The target is a GYD domain-containing protein. Its binding site is a helical surface crowded with charged side chains, and the binder is an antibody Fv.

Target sequence: MTTYVLLLNWTELGIRNVRESPKRLDAARRQLEEMGGSFKDFYLTMGEHDMVAICEAPDDAVAARFAITLGMNGNVRTRTLKAFPEAAYRELIGTL

Starting design: VH: EVQLVESGGGLVQPGGSLRLSCAASGFTYENPDDHWVRQAPGKGLEWVASISLSINYTSYADSVKGRFTISADTSKNTAYLQMNSLRAEDTAVYYCAREDNPDLGSLYVLDYWGQGTLVTVSS VL: DIQMTQSPSSLSASVGDRVTITCRASQSISNYLAWYQQKPGKAPKLLIYSASKLQSGVPSRFSGSRSGTDFTLTISSLQPEDFATYYCQQTYSLPLTFGQGTKVEIK

Backbone model:
């Protein structure tokens, strides 16, 4: 399992229909689960991004497919960060 | 006035199939979220499936996943539940239900219910 | 999945009694809870949504409240037509889940 940070912004369509956003989250969560991943955390945010999600997926291809599928609905744009949790971060740094 | 009418229930053998219909009236062209909820004889309510055409999404209870398919035909204002590989434990009254409250706190609230249609799975 | 634990499973009360039914969520669901009434042979009917908001056409003797993950339906003065089974439902997320029901019997 690899960790990803999804940075999300509503498109014009997504914000016009923002009352449906919780249902879109539920749909996205179950869709990622069907792909073998999971949501770890979700936040509505203020600032450069509208939402942040912490997700896991089996590999980069699954993470990419999930992000593309989210964007295809036209409600959000995503930026995806491949992330190393603290233990992995400490191990990585320890090999320098 | 909104009305939901289920049809398609009946007696079926295990392993058989049925298609339930939920005809809605009193709507014009809004794509509301529709749900199927079942109730086994003498038992409580169990959610079965949901469809939202506005967000292009379907979802199923684990007990029916892979066997049941929810769909909708907006031109007929009708939702459907295709039930395959039926089992005795699927015996229940099947209700269709619809959300219809724009209040923020009313998501997933089942405002309207049909009268129910009985499905009996027995050999 | 969010489990809804409803109690009691049944109760008997006299006309005019104050009746309280409780429902506990297995996790925080904010105020996203609905209450339904079901009379024998009939479909469920929405009574309360958002934990405490009364649906149009429902008598004011029905009320709902929340304390953390505990939710309460109260009938302030029980009437003969209130003989029914009552269900809570979390409206927070999929899968939708219901309490087991509380059968209210009128003495």
């Amino acid at each position: 399992m690899t960790t990803y940070v999804l940075l999300l912004n509503w498109t014009e369509l997504g914000i016009r229909n923002v009352r449906e956003s919780p249902k879109r989250l539920d749909a996205a969560r179950r869709q990622l689960e069907e792909m073998g991943g999971s949501f770890k955390d979700f936040y509505l945010t203020m600032g450069e991004h509208d939402m942040v999600a912490i997700c896991e997926a089996p590999d980069d291809a699954v993470a990419a497919r999930f992000a593309i599928t989210l964007g295809m609905n036209g409600n959000v744009r995503t930026r995806t960060l491949k992330a190393f949790p603290e233990a992995a971060y400490r191990e990585l740094i320890g090999t320098l | 006035e909104v009305q939901l009418v289920e049809s398609g229930g009946g007696l079926v053998q295990p392993g058989g199939s049925l298609r339930l219909s939920c005809a809605a009236s009193g709507f014009t062209y809004e794509n509301p979220d529709d749900h199927w909820v079942r109730q086994a004889p003498g038992k409580g309510l169990e959610w079965v499936a949901s469809i939202s055409l506005s967000i292009n999404y379907t979802s199923y209870a684990d007990s029916v996943k892979g066997r049941f398919t929810i769909s909708a035909d907006t031109s007929k204002n009708t939702a459907y539940l295709q039930m395959n590989s039926l089992r005795a434990e699927d015996t229940a009254v099947y209700y269709c239900a619809r959300e219809d409250n724009p209040d923020l706190g009313s998501l997933y609230v089942l405002d309207y219910w049909g009268q129910g249609t009985l499905v009996t799975v027995s050999s | 999945d969010i489990q809804m634990t409803q109690s009691p499973s049944s109760l008997s009360a006299s006309v005019g009694d104050r009746v309280t039914i409780t429902c506990r969520a297995s996790q925080s669901i904010s105020n996203y809870l609905a209450w339904y009434q079901q009379k024998p042979g009939k479909a469920p009917k929405l009574l309360i949504y958002s934990a405490s908001k009364l649906q149009s056409g429902v008598p004011s003797r029905f009320s709902g409240s929340r304390s953390g993950t505990d939710f309460t339906l109260t009938i302030s003065s029980l009437q003969p037509e209130d003989f029914a089974t009552y269900y809570c439902q979390q409206t927070y997320s999929l899968p939708l889940t219901f309490g087991q029901g509380t059968k209210v019997e009128i003495k």

Binder residues carry H: or L: for the heavy or light chain, target residues have no prefix, and numbering runs sequentially along each chain. All structures and outcomes here are computed, and none has been checked by experiment.

## Variant 1

H:Ser59Val replaces a CDR-H2 serine that hydrogen-bonds to Arg30, while H:Pro102Tyr changes a CDR-H3 residue with no lasting target contact. With both in place, the binder is predicted to match the starting design, which remains the current lead. The valine rests against Arg30, perhaps offsetting the lost hydrogen bond, and the tyrosine finds no steady partner.

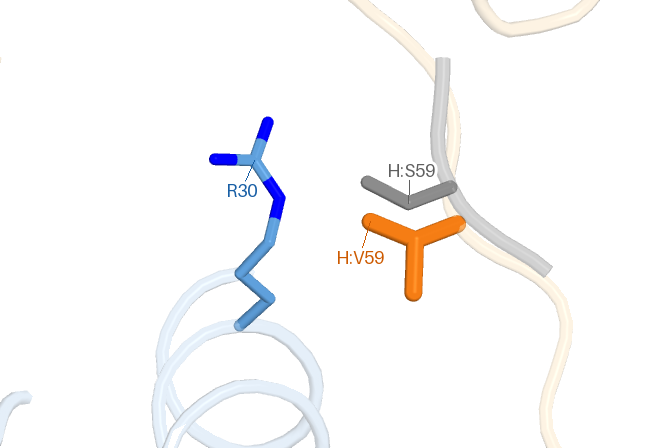
H:Ser59Val beside Arg30, with the old side chain gray, the new one orange and the target blue. Only one of the repeated predictions is pictured each time, with dashes for its possible hydrogen bonds; only those that persist from model to model count as bonds in the text.

## Variant 2

H:Ser54Tyr puts a large ring where a CDR-H2 serine hydrogen-bonds to Glu20. In the model, this variant seems to bind less strongly than the current lead. Its placement is uncertain, but tyrosine may be too long to put its hydroxyl where serine's sits.

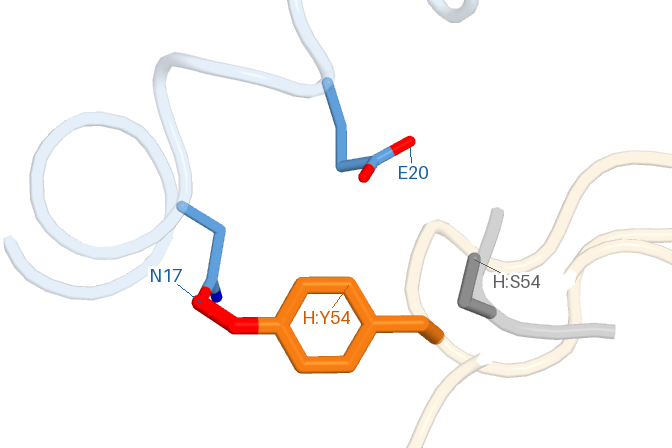
H:Ser54Tyr with the target's Asn17 and Glu20.

## Variant 3

H:Tyr108Lys removes a CDR-H3 ring that lies against Lys23 and Asp26 and hydrogen-bonds to the latter. Following this mutation, predicted binding is sharply reduced. No reliable pose emerges. Lysine plausibly forfeits the ring's broad surface while bringing a positive charge close to Lys23.

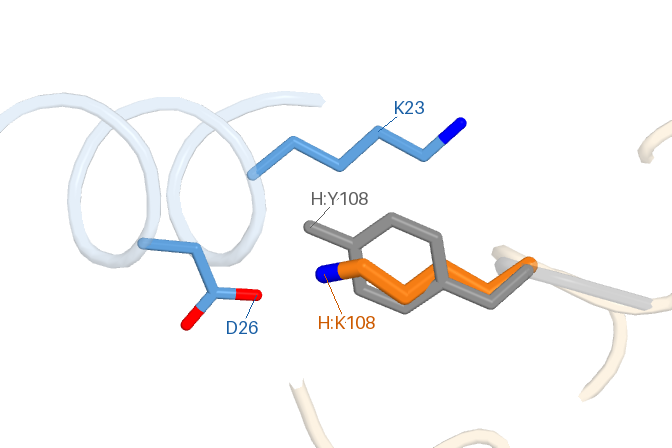
H:Tyr108Lys laid onto the current lead's pose, beside Lys23 and Asp26.

## Variant 4

H:Pro102Glu changes the noncontacting proline, and H:Tyr108Trp enlarges the ring that meets Lys23 and Asp26. The variant shows poorer predicted binding, and its contacts cannot be assigned. Tryptophan lacks tyrosine's hydroxyl, so aromatic character alone may be insufficient, although the glutamate could also be responsible.

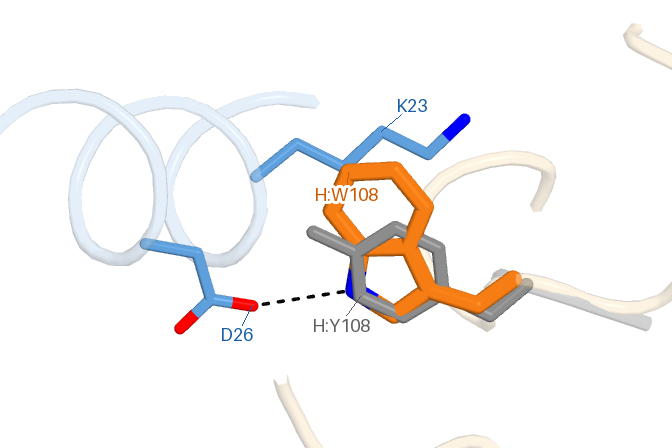
H:Tyr108Trp with the target's Lys23 and Asp26.

## Variant 5

H:Ile55Gln alters a CDR-H2 residue nestled against Glu20, Lys23 and Arg24. Given this mutation, the model expects diminished binding. The geometry is unresolved, but charged side chains have hydrocarbon stems, which a nonpolar isoleucine probably covers better than a polar amide does.

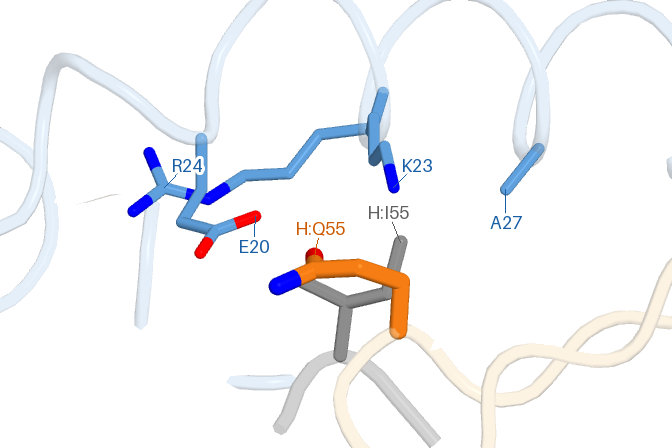
H:Ile55Gln among Glu20, Lys23, Arg24 and Ala27.

## Variant 6

H:Asp33Glu lengthens a CDR-H1 acid that touches Lys23 and forms a salt bridge with it, and H:Tyr108Leu replaces the ring against Lys23 and Asp26. With these in place, the binder is predicted to fall far short of the current lead. There is no dependable structure to inspect. Both mutations could disturb the surroundings of Lys23, and their effects cannot be separated.

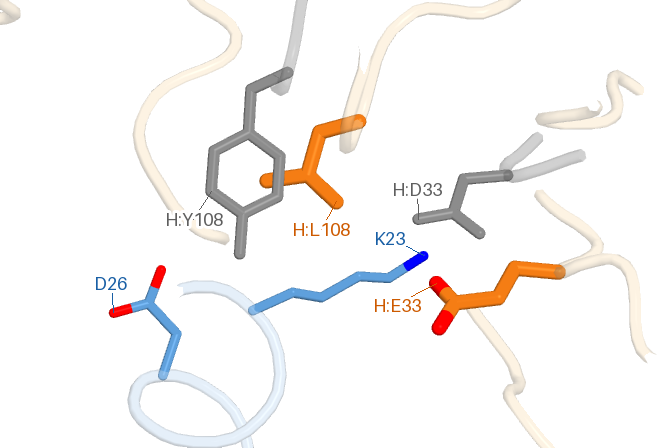
H:Tyr108Leu and H:Asp33Glu with Lys23 and Asp26.

## Variant 7

H:Tyr57Arg replaces a CDR-H2 ring lying on Ala27 and Arg30, and H:Ser59Asn changes a hydrogen-bond partner of Arg30. This variant seems, by prediction, to bind much less strongly than the current lead. Its pose is unclear. Lost packing and repulsion from Arg30 are plausible costs of the arginine, though the asparagine may contribute.

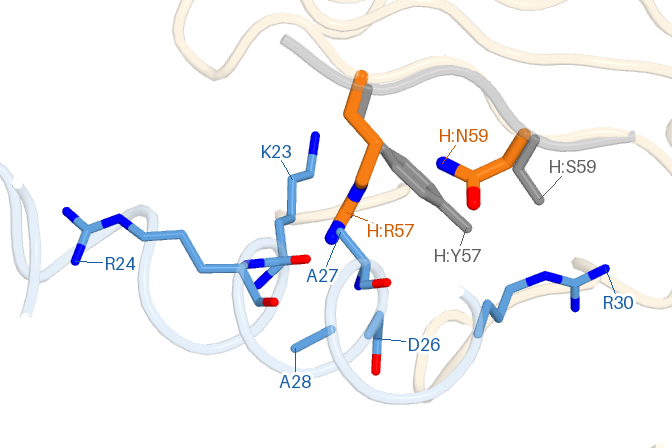
H:Tyr57Arg and H:Ser59Asn laid onto the current lead's pose, near Asp26, Ala27 and Arg30.

## Variant 8

H:Asp33Glu again extends the acid paired with Lys23, now alongside H:Asn101Ser, at a CDR-H3 position without steady contact. Following these mutations, modelled binding is reduced, with no trustworthy pose. The extra methylene may misalign the salt bridge, but an effect of the serine on its loop cannot be excluded.

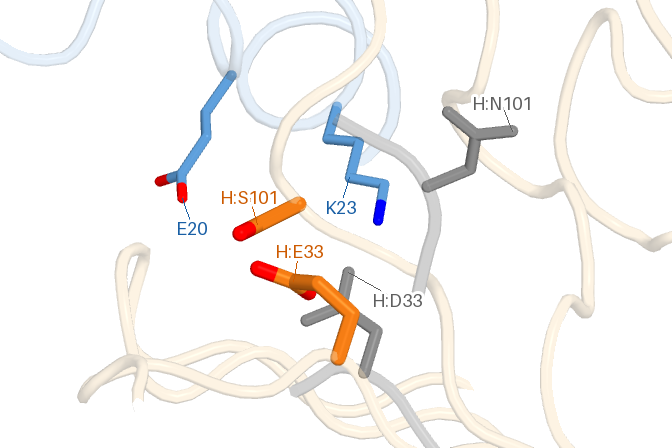
H:Asp33Glu and H:Asn101Ser with Glu20 and Lys23.

## Variant 9

L:Ser93Arg puts a long, positive side chain where a CDR-L3 serine only grazes Asp26. The variant shows better predicted binding and becomes the current lead. The arginine sits near the similarly charged Arg29, which would ordinarily be unfavorable, so the contacts do not explain the gain.

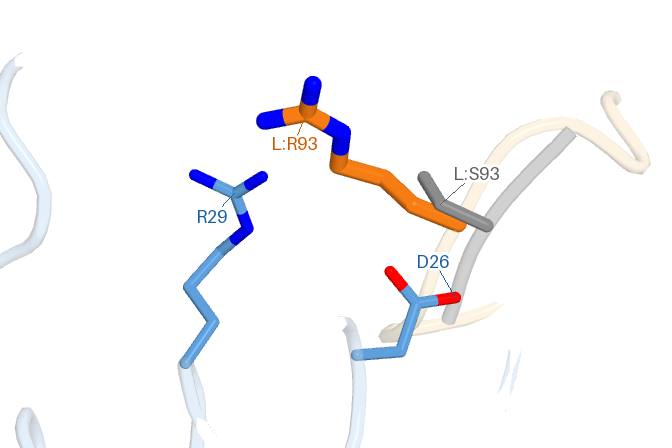
L:Ser93Arg with the target's Asp26 and Arg29.

## Variant 10

H:Ile55Thr shrinks the residue covering Glu20, Lys23 and Arg24, while L:Leu94Ile reshapes a CDR-L3 side chain touching Arg30. Given this pair, the model expects greatly diminished binding.

The threonine reaches only Glu20. The isoleucine touches Asp26 and Arg30, with a backbone hydrogen bond to Asp26. Elsewhere, H:Tyr57 gains contact with Arg24 and a hydrogen bond to Asn73, H:Asp33 approaches the like-charged Glu20, and H:Ser59 loses its bond to Arg30. This suggests a shifted interface, for which either mutation could be responsible.

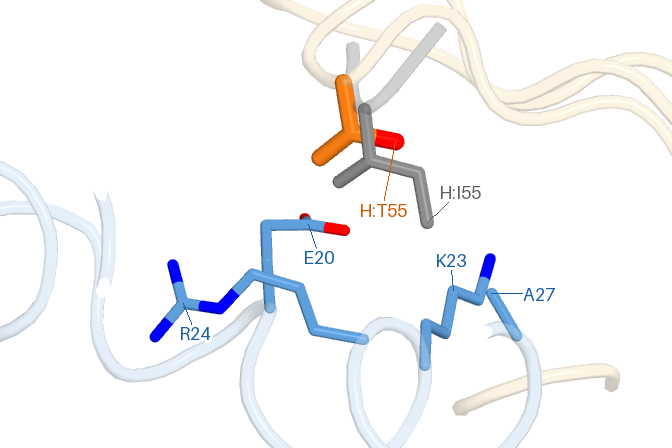
H:Ile55Thr among Glu20, Lys23, Arg24 and Ala27.

## Variant 11

H:Ile55Leu changes only the branching of the side chain against Glu20, Lys23 and Arg24. With leucine in place, the binder is predicted to underperform the current lead. Leucine keeps Lys23 and Arg24 but misses Glu20. H:Ser54 also loses its hydrogen bond to Glu20, and L:Leu94 its contact with Arg30. Shape apparently matters here as well as nonpolar character.

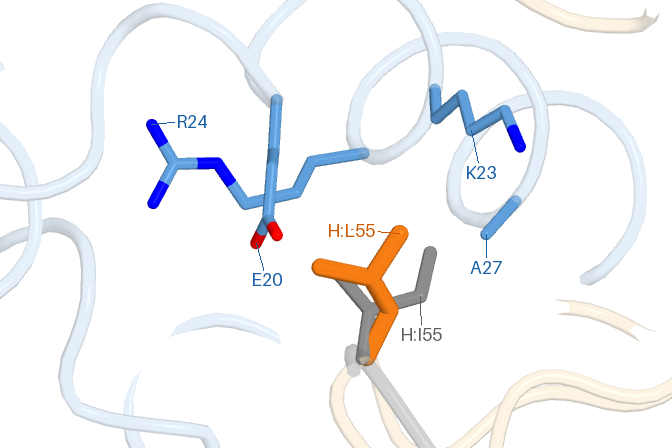
H:Ile55Leu among Glu20, Lys23, Arg24 and Ala27.

## Variant 12

H:Ser54Asp and H:Tyr108Glu turn the hydrogen-bond partners of Glu20 and Asp26 into acids, also removing the ring against Lys23. The modelled variant seems to bind far less strongly than the current lead. Its arrangement is uncertain, but each new carboxylate could be repelled by the target acid that its predecessor bonds to.

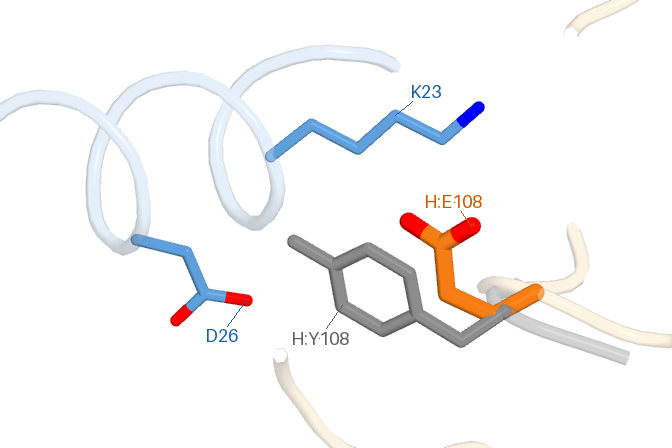
H:Tyr108Glu with the target's Lys23 and Asp26.

## Variant 13

L:Arg93Glu reverses the charge of the binder residue near Arg29. Following the reversal, predicted binding is greatly reduced, and no reliable pose remains. Pairing an acid with Arg29 looks attractive on paper, but Asp26 is also nearby. Its charge might explain why arginine fares best here and glutamate poorly, though no contact establishes this.

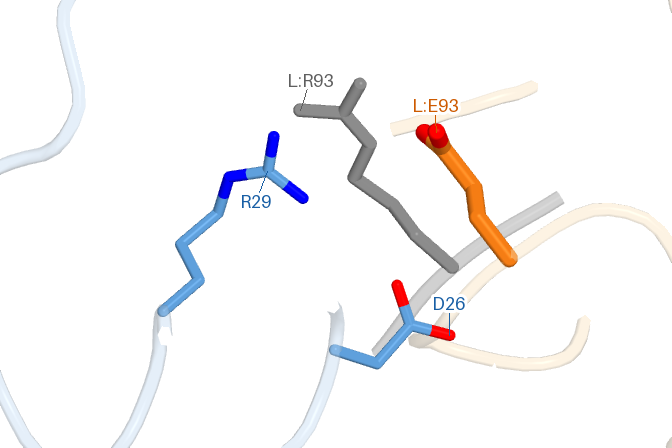
L:Arg93Glu with the target's Asp26 and Arg29.

## Variant 14

H:Glu99Gln neutralizes a CDR-H3 acid that forms a salt bridge with Lys23. The variant shows poorer computed binding. Glutamine holds no lasting contact, and H:Leu107 leaves Pro22, although H:Ser52 gains a hydrogen bond to Lys23. Since size hardly changes, the missing charge is the likely cause.

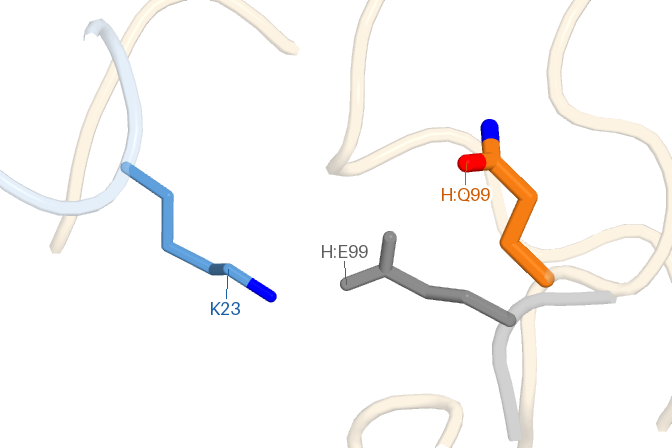
H:Glu99Gln with the target's Lys23.

## Variant 15

H:Leu107Tyr introduces a ring where a CDR-H3 leucine rests on Pro22 and Lys23. Given this mutation, the model expects improved binding, and the variant becomes the current lead. Tyrosine keeps both contacts and hydrogen-bonds to the backbone of Arg19, while L:Arg93 settles against Arg29. The benefit probably comes from adding a polar anchor without sacrificing packing.

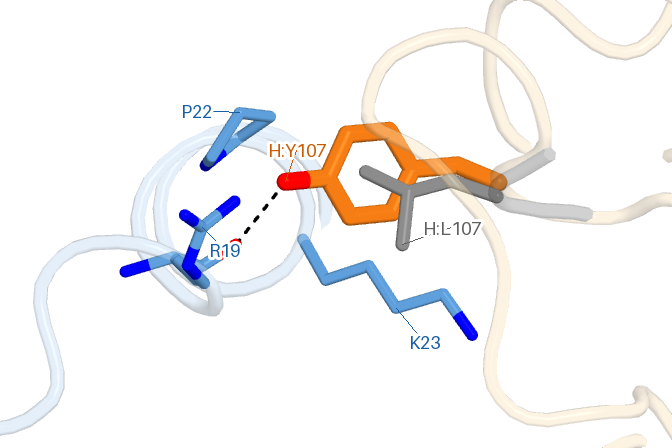
H:Leu107Tyr with Arg19, Pro22 and Lys23.

## Variant 16

H:Ser59Phe removes a hydrogen bond to Arg30. L:Leu94Asp replaces a leucine that, as modelled here, touches Asp26 and Arg30 and makes a backbone hydrogen bond to Asp26. With both in place, the binder is predicted to outperform the current lead and takes its place.

Phenylalanine spreads over Asp26, Ala27 and Arg30, while aspartate keeps the Asp26 contacts and forms a salt bridge with Arg30. H:Tyr57 gains packing against Arg30 and Gln31, and H:Tyr107 against Arg19. In exchange, H:Lys65 loses a salt bridge to Glu34, and L:Arg93 no longer rests on Arg29. Covering Arg30 while pairing its charge may explain the gain, but neither mutation is tested alone.

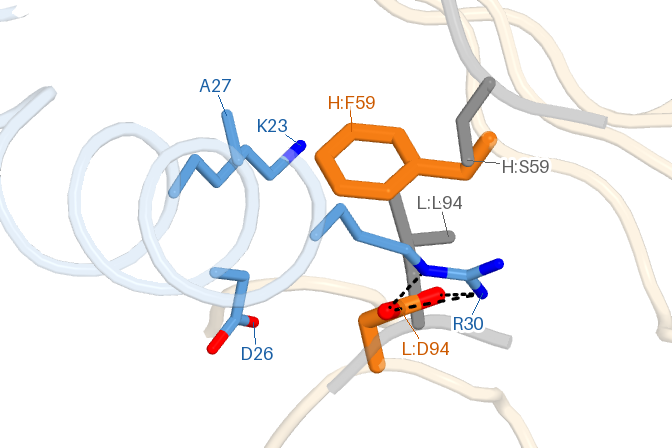
L:Leu94Asp and H:Ser59Phe with Lys23, Asp26, Ala27 and Arg30.

## Variant 17

H:Asn56Gly removes a CDR-H2 side chain with no steady target partner. In the model, the variant seems to bind about as strongly as the current lead, which is retained. Glycine makes no lasting contact either, suggesting that this side chain contributes little.

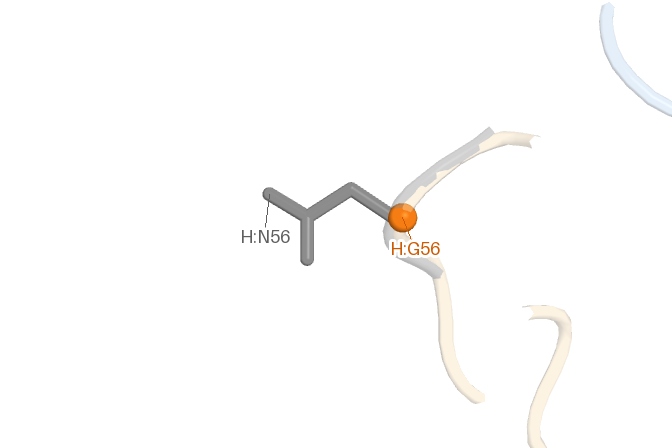
H:Asn56Gly, with no target residue close enough to draw.

## Variant 18

H:Asn101Asp adds a negative charge at a CDR-H3 position that does not consistently meet the target. Following this mutation, predicted binding is essentially unaltered, and the current lead stands. The aspartate finds no stable partner, probably because it lies too far from the target's basic residues.

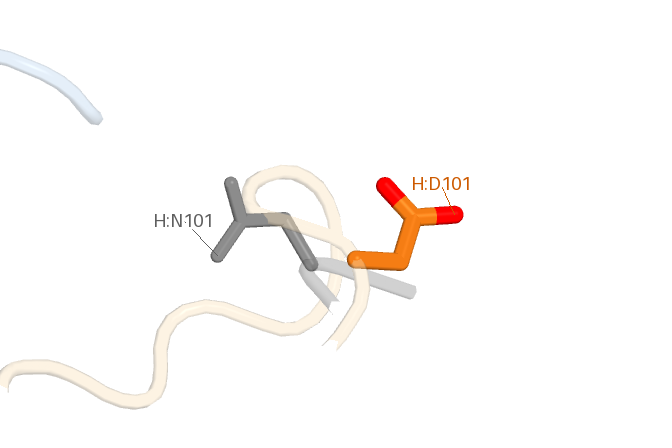
H:Asn101Asp, with no target residue within drawing range.

## The final design

The best design comes from variant 16 and carries L:Ser93Arg, H:Leu107Tyr, H:Ser59Phe and L:Leu94Asp. It is predicted to bind far better than the starting design, with a confidently modelled interface.

Final sequence: VH: EVQLVESGGGLVQPGGSLRLSCAASGFTYENPDDHWVRQAPGKGLEWVASISLSINYTFYADSVKGRFTISADTSKNTAYLQMNSLRAEDTAVYYCAREDNPDLGSYYVLDYWGQGTLVTVSS VL: DIQMTQSPSSLSASVGDRVTITCRASQSISNYLAWYQQKPGKAPKLLIYSASKLQSGVPSRFSGSRSGTDFTLTISSLQPEDFATYYCQQTYRDPLTFGQGTKVEIK

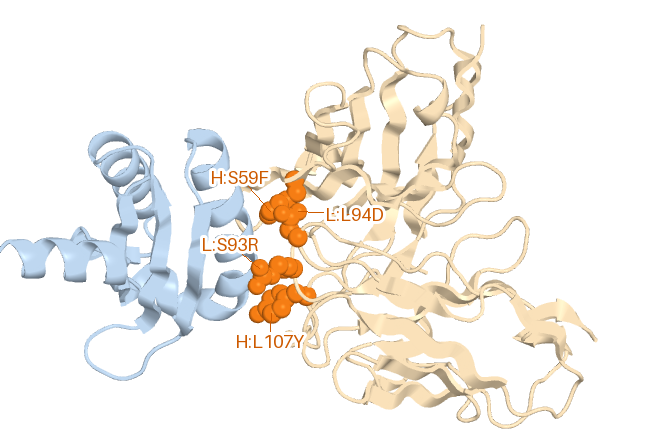
The final complex, with the target pale blue, the binder pale orange and the mutated side chains as orange spheres.

The predictions favor a binder that surrounds Lys23 and Arg30, pairing their charges with acids and covering their stems. At Lys23, that means salt bridges from H:Asp33 and H:Glu99, the particular shape of H:Ile55, and the rings of H:Tyr107 and H:Tyr108, which also hydrogen-bond to the Arg19 backbone and Asp26 respectively. At Arg30, it means the rings of H:Tyr57 and H:Phe59 together with the acid L:Asp94. L:Arg93 is also preferred, for reasons that remain unclear.

The predictions argue against neutralizing H:Glu99, replacing H:Ile55 even with leucine, putting a bulky ring at H:Ser54 or making L:Arg93 acidic. Every variant lacking H:Tyr108 also fares worse, whereas single mutations away from the contact surface, at H:Asn56 and H:Asn101, make little predicted difference.